Student: The target is a thioredoxin domain-containing protein from Rhodobacterales: MHRRKFILSAAALAIAGGAHAAYPAKTFTPAVWRSLRDTDKTVVMNFRATWSLTCQIKADLIADALAENPAYTDLTFLDVDWDTFGPSQMTQRLKVERRSTLLVMKNGDEVARLVNEPYARKVRALLDAALAA

The starting binder is an antibody Fv, numbered sequentially along each chain: VH: EVQLQESGPSLVKPSQTLSLTCSVTGDSITNSRWSWIRKFPGNKLEYMGYISFNGNTYYHPSLKSRISITRDTSKNQYYLQLNSVTTEDTATYYCARKDGRYWGQGTSVTVSS VL: DIVLTQSPATLSVTPGDSVSLSCRASQSILPQLHWYQQKSHESPRLLIKYADELNSGIPSRFSGSGSGTDFTLSINSVETEDFGMYFCQQKYSNTFTFGGGTKLEIK

Here is the predicted structure of the unmutated complex.
Amino acid sequence: MHRRKFILSAAALAIAGGAHAAYPAKTFTPAVWRSLRDTDKTVVMNFRATWSLTCQIKADLIADALAENPAYTDLTFLDVDWDTFGPSQMTQRLKVERRSTLLVMKNGDEVARLVNEPYARKVRALLDAALAA
Amino acid sequence: EVQLQESGPSLVKPSQTLSLTCSVTGDSITNSRWSWIRKFPGNKLEYMGYISFNGNTYYHPSLKSRISITRDTSKNQYYLQLNSVTTEDTATYYCARKDGRYWGQGTSVTVSS
Amino acid sequence: DIVLTQSPATLSVTPGDSVSLSCRASQSILPQLHWYQQKSHESPRLLIKYADELNSGIPSRFSGSGSGTDFTLSINSVETEDFGMYFCQQKYSNTFTFGGGTKLEIK
Repeated sequence: MHRRKFILSAAALAIAGGAHAAYPAKTFTPAVWRSLRDTDKTVVMNFRATWSLTCQIKADLIADALAENPAYTDLTFLDVDWDTFGPSQMTQRLKVERRSTLLVMKNGDEVARLVNEPYARKVRALLDAALAA
Repeated sequence: EVQLQESGPSLVKPSQTLSLTCSVTGDSITNSRWSWIRKFPGNKLEYMGYISFNGNTYYHPSLKSRISITRDTSKNQYYLQLNSVTTEDTATYYCARKDGRYWGQGTSVTVSS
Repeated sequence: DIVLTQSPATLSVTPGDSVSLSCRASQSILPQLHWYQQKSHESPRLLIKYADELNSGIPSRFSGSGSGTDFTLSINSVETEDFGMYFCQQKYSNTFTFGGGTKLEIK
């Protein structure tokens, strides 16, 4: 996991989703998504843009939720870069229409979503739904 | 239970570097984000910055030319360096988990010739 | 930058009184505000998260309210252990600014 700059050592470049990581997460690629979607893992997809304050606040809320309730570490977090994958067919098929969307998927089914709404109670409710799935 | 403890010098001369250590027990520092905060004489609190899960840092803009926050995950410690200190850096320094739930006891640092 | 203005600077009360402390932000910060208590010779203690969520282990006489720019910490029936400093902190921007504090003291 890693960020922008970029003269990234040899460890870097796979990682950029981690450049501003507020919480441990995998970086979305089509290959990473294929490796996860057919498992029994509950995946929290965060469709986020680095320029978005709402995305930053929600990432901070997830990070603080993880600190308060370590049970959330059982979830798999997957950061989806909005500028790269927002217009993709995958995003269209999932009906994700804007950045700042949290989408919970398990076994190919949607469990929950939170569009925009940078509020701690709503983020925790989404994560609780993910744990219960 | 998470516990934090600051350590370092209580007296630093002007123009020197202030170096503090925060020792964390009860959890791995790679599981959260960790802050430095200071309290000036007169009870004013200032948020200085934090280090994240993967070692990335954020610094308050007023300090970014002088501050460094680093960590050693094998020792479960993170560190503050503040360069070129003046008497205005005299404060009690706290380490804390970024969510504000756990704080160290604080360490008093005086900058004086 | 976001400025948090706490008022009053000092509040003198008798144990058993109920009080409200104010924190006003220079711009909307949603409910991204925490409240802390700091007694003499102690570290800050997190009381309220996100404007109105009581932190685990904090007595129910403490409560918070507000959103946007105006926030209130309420203490129902002040106890002797409640005297000390109270600070608000914004969690909206990455400067994480604190207010100047309110001193709660015995009348």

How does it sit?

Tutor: All structures and binding effects here are computed, not measured. Heavy-chain F53 rests on the target's A22–P24 loop, while heavy-chain R33 forms salt bridges with D60 and D64 on a target helix. Light-chain Q32, Y50 and Y92 cover the target's hydrophobic L53, I57 and L61. Light-chain L30 and P31 meet target P118 and Y119, and light-chain D52 and E53 pair with target R121 and R124.

Student: For binding, is light-chain E53H an upgrade or a downgrade?

Tutor: A large predicted downgrade. The glutamate in CDR-L2 lies against target R121 and makes a salt bridge with R124. Histidine is mostly neutral and probably cannot replace that attraction, though the variant has no reliable pose to confirm this.

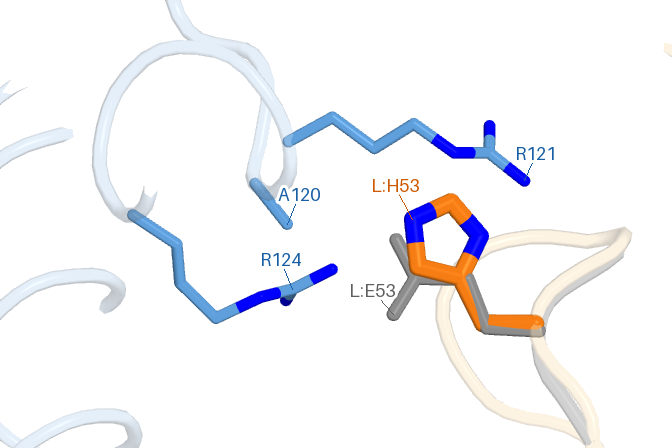
Light-chain E53H on the earlier pose near target R121 and R124, with the old side chain gray, the new one orange and target residues blue. Dashes in these pictures mark polar contacts in a single prediction; the discussion ignores those that don't recur across predictions.

Student: Does heavy-chain R97V tend to improve or spoil binding?

Tutor: It is predicted to spoil it badly. This CDR-H3 arginine only grazes target A67, yet with valine the binder sits differently, and the position brushes target D40 instead. So faint a contact hardly explains the loss; perhaps arginine supports the loop's shape.

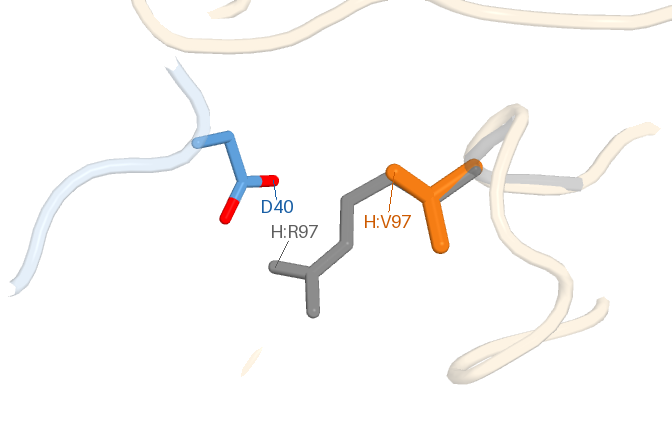
Heavy-chain R97V near target D40, with the old binder laid onto the new pose.

Student: Before I order heavy-chain D99A, does it hurt binding?

Tutor: Yes, predicted binding suffers greatly. The CDR-H3 aspartate lies near target E68, so removing its charge might seem to relieve repulsion, but the alanine design finds no dependable placement. The contacts don't explain why.

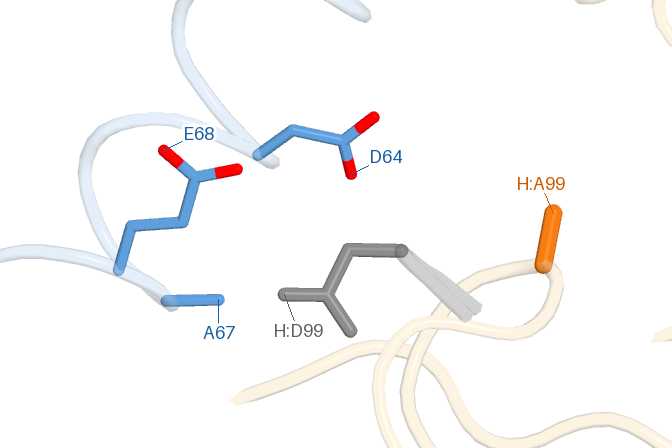
Heavy-chain D99A laid onto the earlier pose, with target D64, A67 and E68.

Student: Is light-chain N94D a gain or a loss?

Tutor: A predicted gain, and it becomes the best design so far. Either residue at this CDR-L3 position only skims target Q56. Elsewhere, heavy-chain R97 acquires a hydrogen bond to the backbone of target A67, so the benefit may be indirect.

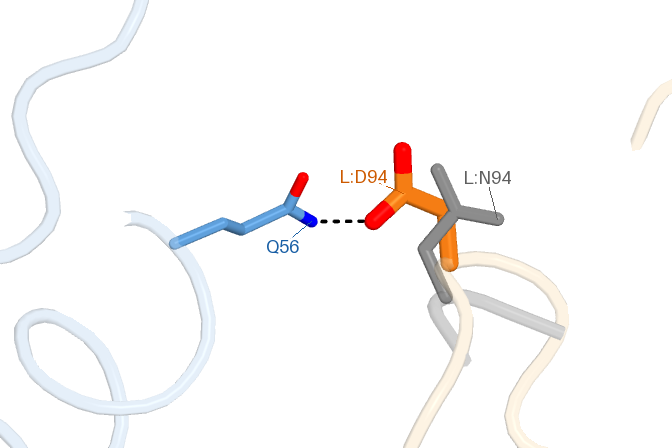
Light-chain N94D beside target Q56.

Student: On top of that, is heavy-chain N56E an upgrade or a downgrade?

Tutor: An upgrade in the predictions, and it is carried forward. In the current design, this CDR-H2 asparagine hydrogen-bonds to the target backbone at A19. Glutamate bonds at A21 instead, and its longer reach and charged hydrogen-bond acceptor may hold the loop better. The gain comes despite light-chain K49 losing its packing against target E68.

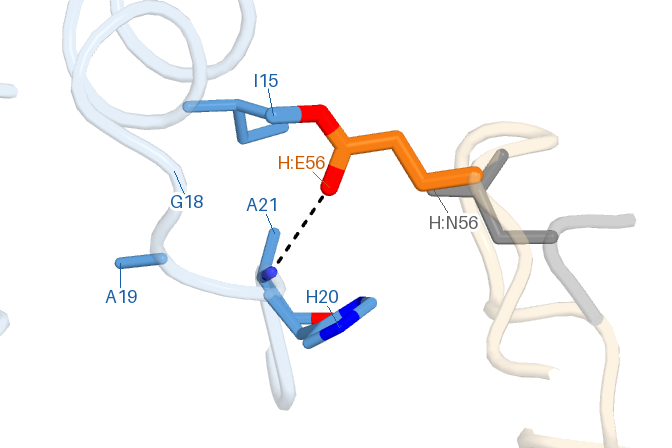
Heavy-chain N56E with target G18, A19, H20 and A21.

Student: Do heavy-chain R33N, F53Q and K98Q together improve or spoil binding?

Tutor: They are expected to spoil it severely. Heavy-chain R33 had salt bridges to target D60 and D64, heavy-chain F53 covered target A21 through P24, and heavy-chain K98 had no lasting contact. No trustworthy pose remains. Losing both charge pairing and an aromatic surface is a plausible cause, but no single swap can be blamed.

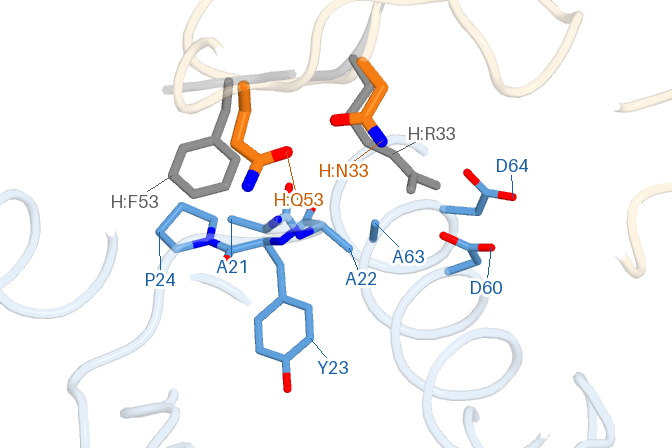
Heavy-chain R33N and F53Q laid onto the earlier pose, with target A21–P24, D60 and D64.

Student: Before heavy-chain S52R goes on the order sheet, does it hurt?

Tutor: Yes, modelled binding drops sharply. The small CDR-H2 serine hydrogen-bonds to the backbone of target A21, whereas arginine merely brushes target H20 and A21. Heavy-chain E56 also loses its bond to that backbone, and heavy-chain R33 stops packing against target D60. Arginine seems too bulky here.

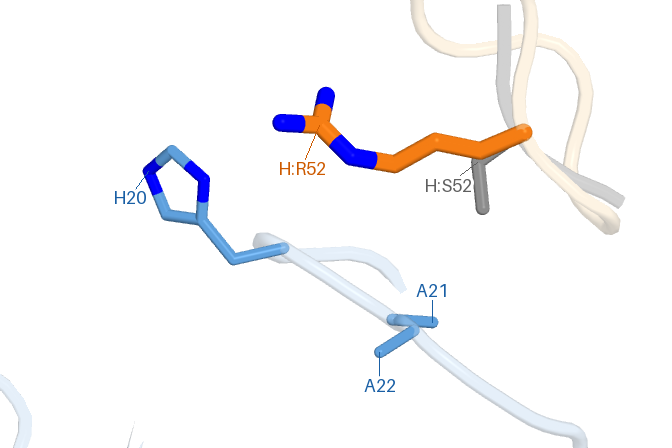
Heavy-chain S52R with target H20, A21 and A22.

Student: Would you call heavy-chain T57V a gain or a loss?

Tutor: A wash, by the predictions, so threonine stays. Neither of these similarly shaped side chains keeps contact with the target. Neighbouring heavy-chain E56 loses its hydrogen bond to target A21 at no evident cost, suggesting that bond is not the whole reason glutamate helps.

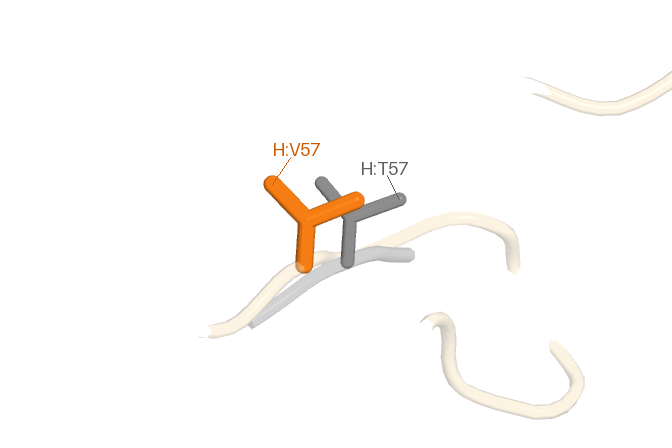
Heavy-chain T57V, with no target residue close enough to draw.

Student: Is light-chain P31G an upgrade or a downgrade?

Tutor: A computed downgrade. Proline in CDR-L1 rests against target Y119, and glycine gives up that contact. Proline rings sit well on aromatic faces and also stiffen loops, so both packing and rigidity may be lost.

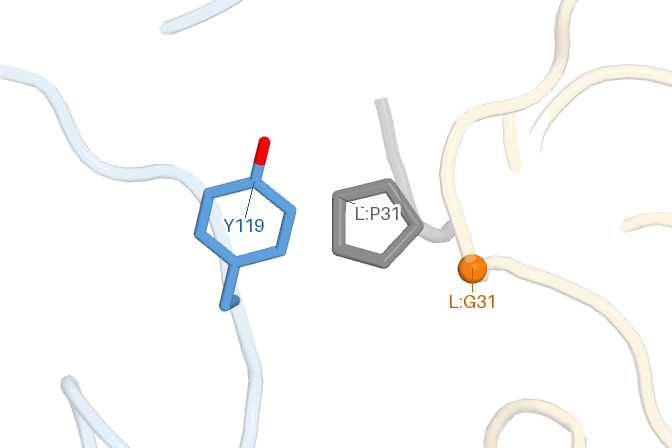
Light-chain P31G beside target Y119.

Student: Does combining heavy-chain Y50T, F53V and E56M improve or spoil binding?

Tutor: It spoils predicted binding by a wide margin. Threonine loses the tyrosine's light touch on target H20. Valine still covers target A21 through P24 and adds a backbone-to-backbone hydrogen bond with A21. Methionine trades glutamate's hydrogen bond for packing against target G18 and A19. As the pose shifts, heavy-chain N54 settles against target A21 and heavy-chain S52 loses its bond there. The new contacts apparently don't make up for the old, though the swaps' effects can't be separated.

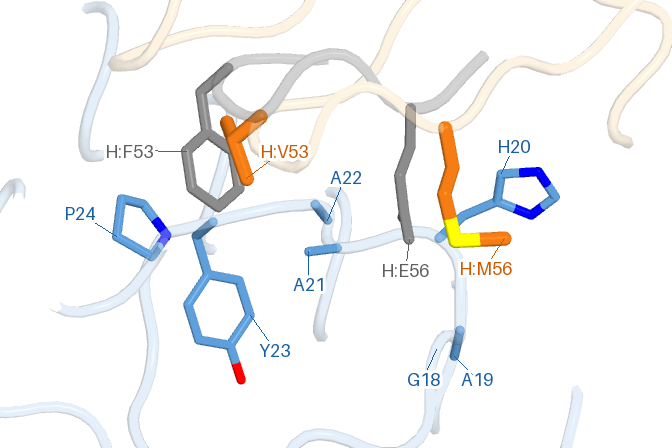
Heavy-chain F53V and E56M along target G18 through P24.

Student: If I order light-chain D94L, does binding suffer?

Tutor: No, it is predicted to be essentially neutral, and aspartate stays. Leucine packs against target Q56, which aspartate only skims, without any benefit. Since both do about equally well, the earlier gain over asparagine probably doesn't require a negative charge.

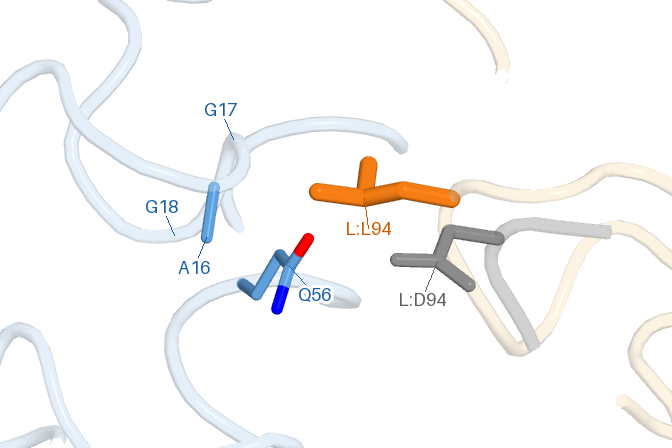
Light-chain D94L with target A16, G17, G18 and Q56.

Student: In your view, is light-chain L30R a gain or a loss?

Tutor: A large loss, as modelled. Both leucine and arginine lie against target P118, but with arginine, nearby light-chain Q32 loses its contact with target I57. A long, charged side chain may unsettle how CDR-L1 fits this hydrophobic surface.

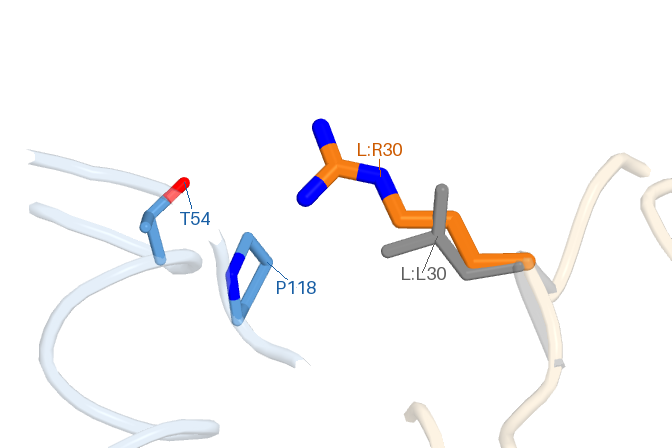
Light-chain L30R near target T54 and P118, with the old binder laid onto the new pose.

Student: Are light-chain Q32M, K91R and F96N together an upgrade or a downgrade?

Tutor: A predicted upgrade, and all three join the best design so far. Glutamine packed against target I57, while methionine also reaches L61, a sensible match for a hydrophobic helix face. Lysine barely reached target D64, while arginine forms a salt bridge with it. Light-chain position 96 has no stable contact either way, and light-chain E53 gains a salt bridge to target R121. The credit belongs to the set.

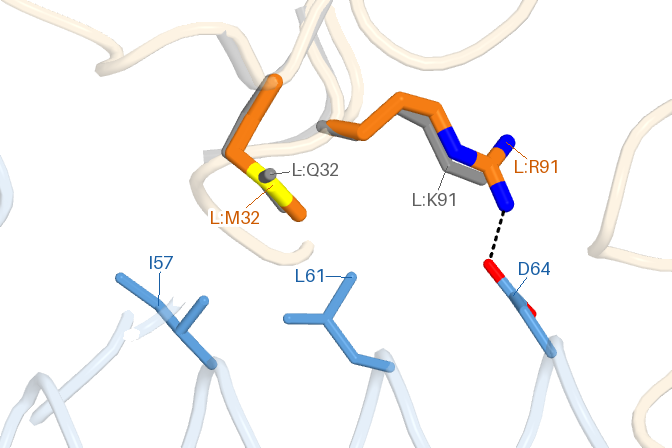
Light-chain Q32M and K91R with target I57, L61 and D64, the old binder laid onto the new pose.

Student: Does the reversal heavy-chain E56N now improve or spoil binding?

Tutor: It tends to spoil it in the predictions. Glutamate's hydrogen bond to target A21 goes, and asparagine finds no lasting replacement. The pose shifts: heavy-chain R33 gains packing against target A63, but heavy-chain R97 loses its bond to target A67, and light-chain E53 its salt bridge to target R121. Glutamate may help seat the whole binder.

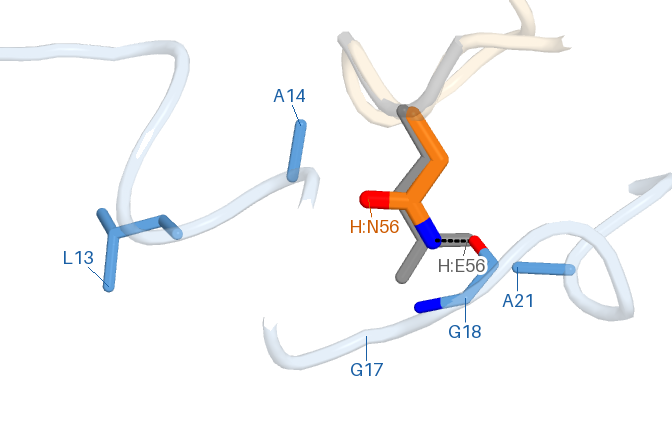
Heavy-chain E56N near target G17, G18 and A21, with the old binder laid onto the new pose.

Student: Before I order heavy-chain E56N with light-chain L33F and N96F, does that combination hurt?

Tutor: Yes, computed binding suffers. Asparagine only grazes target A21, where glutamate made a hydrogen bond, and neither light-chain position holds a target contact before or after. The heavy-chain swap is unfavorable alone, so it could account for this result.

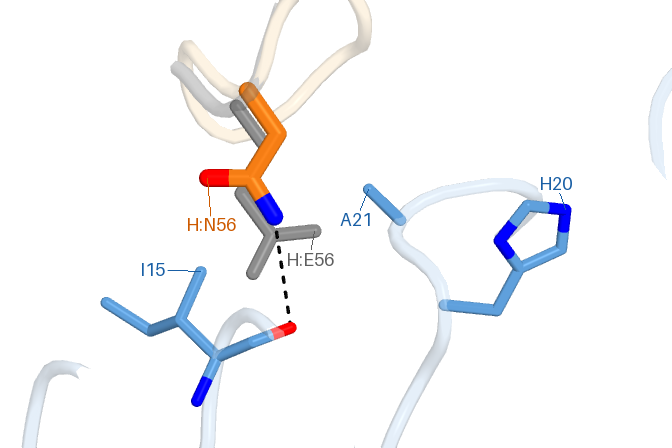
Heavy-chain E56N with target I15, H20 and A21.

Student: Is heavy-chain K98N a gain or a loss?

Tutor: A predicted loss. Neither lysine nor asparagine engages the target consistently, so the contacts offer no explanation. Lysine might help shape CDR-H3.

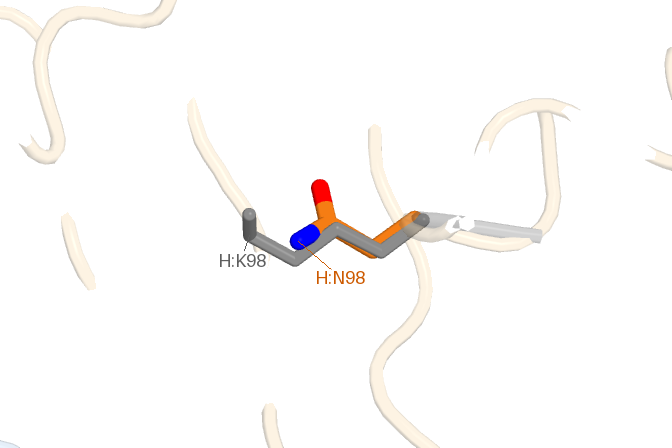
Heavy-chain K98N, with no target residue near enough to show.

Student: Which design is best overall?

Tutor: The one with heavy-chain N56E and light-chain Q32M, K91R, N94D and F96N. It is predicted to bind far better than the start, with a confidently modelled interface: VH: EVQLQESGPSLVKPSQTLSLTCSVTGDSITNSRWSWIRKFPGNKLEYMGYISFNGETYYHPSLKSRISITRDTSKNQYYLQLNSVTTEDTATYYCARKDGRYWGQGTSVTVSS VL: DIVLTQSPATLSVTPGDSVSLSCRASQSILPMLHWYQQKSHESPRLLIKYADELNSGIPSRFSGSGSGTDFTLSINSVETEDFGMYFCQQRYSDTNTFGGGTKLEIK

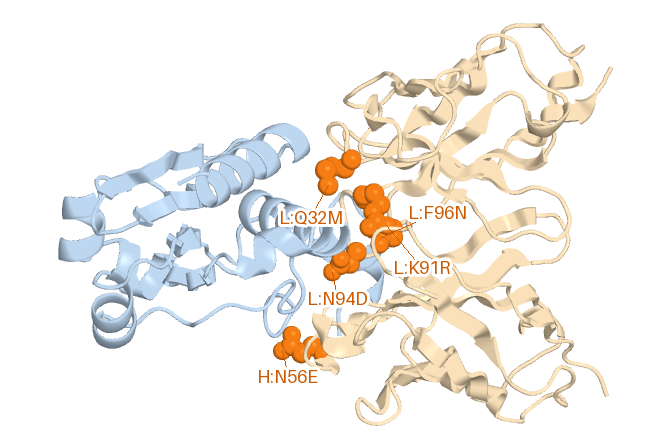
The final complex, target pale blue and binder pale orange, with side chains that differ from the start as orange spheres.

Student: What does this target want from a binder?

Tutor: The predictions favor complementary charges: arginines at heavy-chain 33 and light-chain 91 for the target's D60 and D64 patch, and acids at light-chain 52 and 53 for target R121 and R124. They favor hydrophobic cover from light-chain M32, Y50 and Y92 over target L53, I57 and L61, and from light-chain L30 and P31 over target P118 and Y119. Along target A21 through P24, they favor small S52, aromatic F53 and glutamate at 56, all on the heavy chain. Several of these preferences rest only on contacts or grouped swaps.

They argue against arginine at heavy-chain 52 or light-chain 30, glycine at light-chain 31 and histidine at light-chain 53. They also favor keeping heavy-chain R97, K98 and D99, which seem to matter more than their contacts suggest.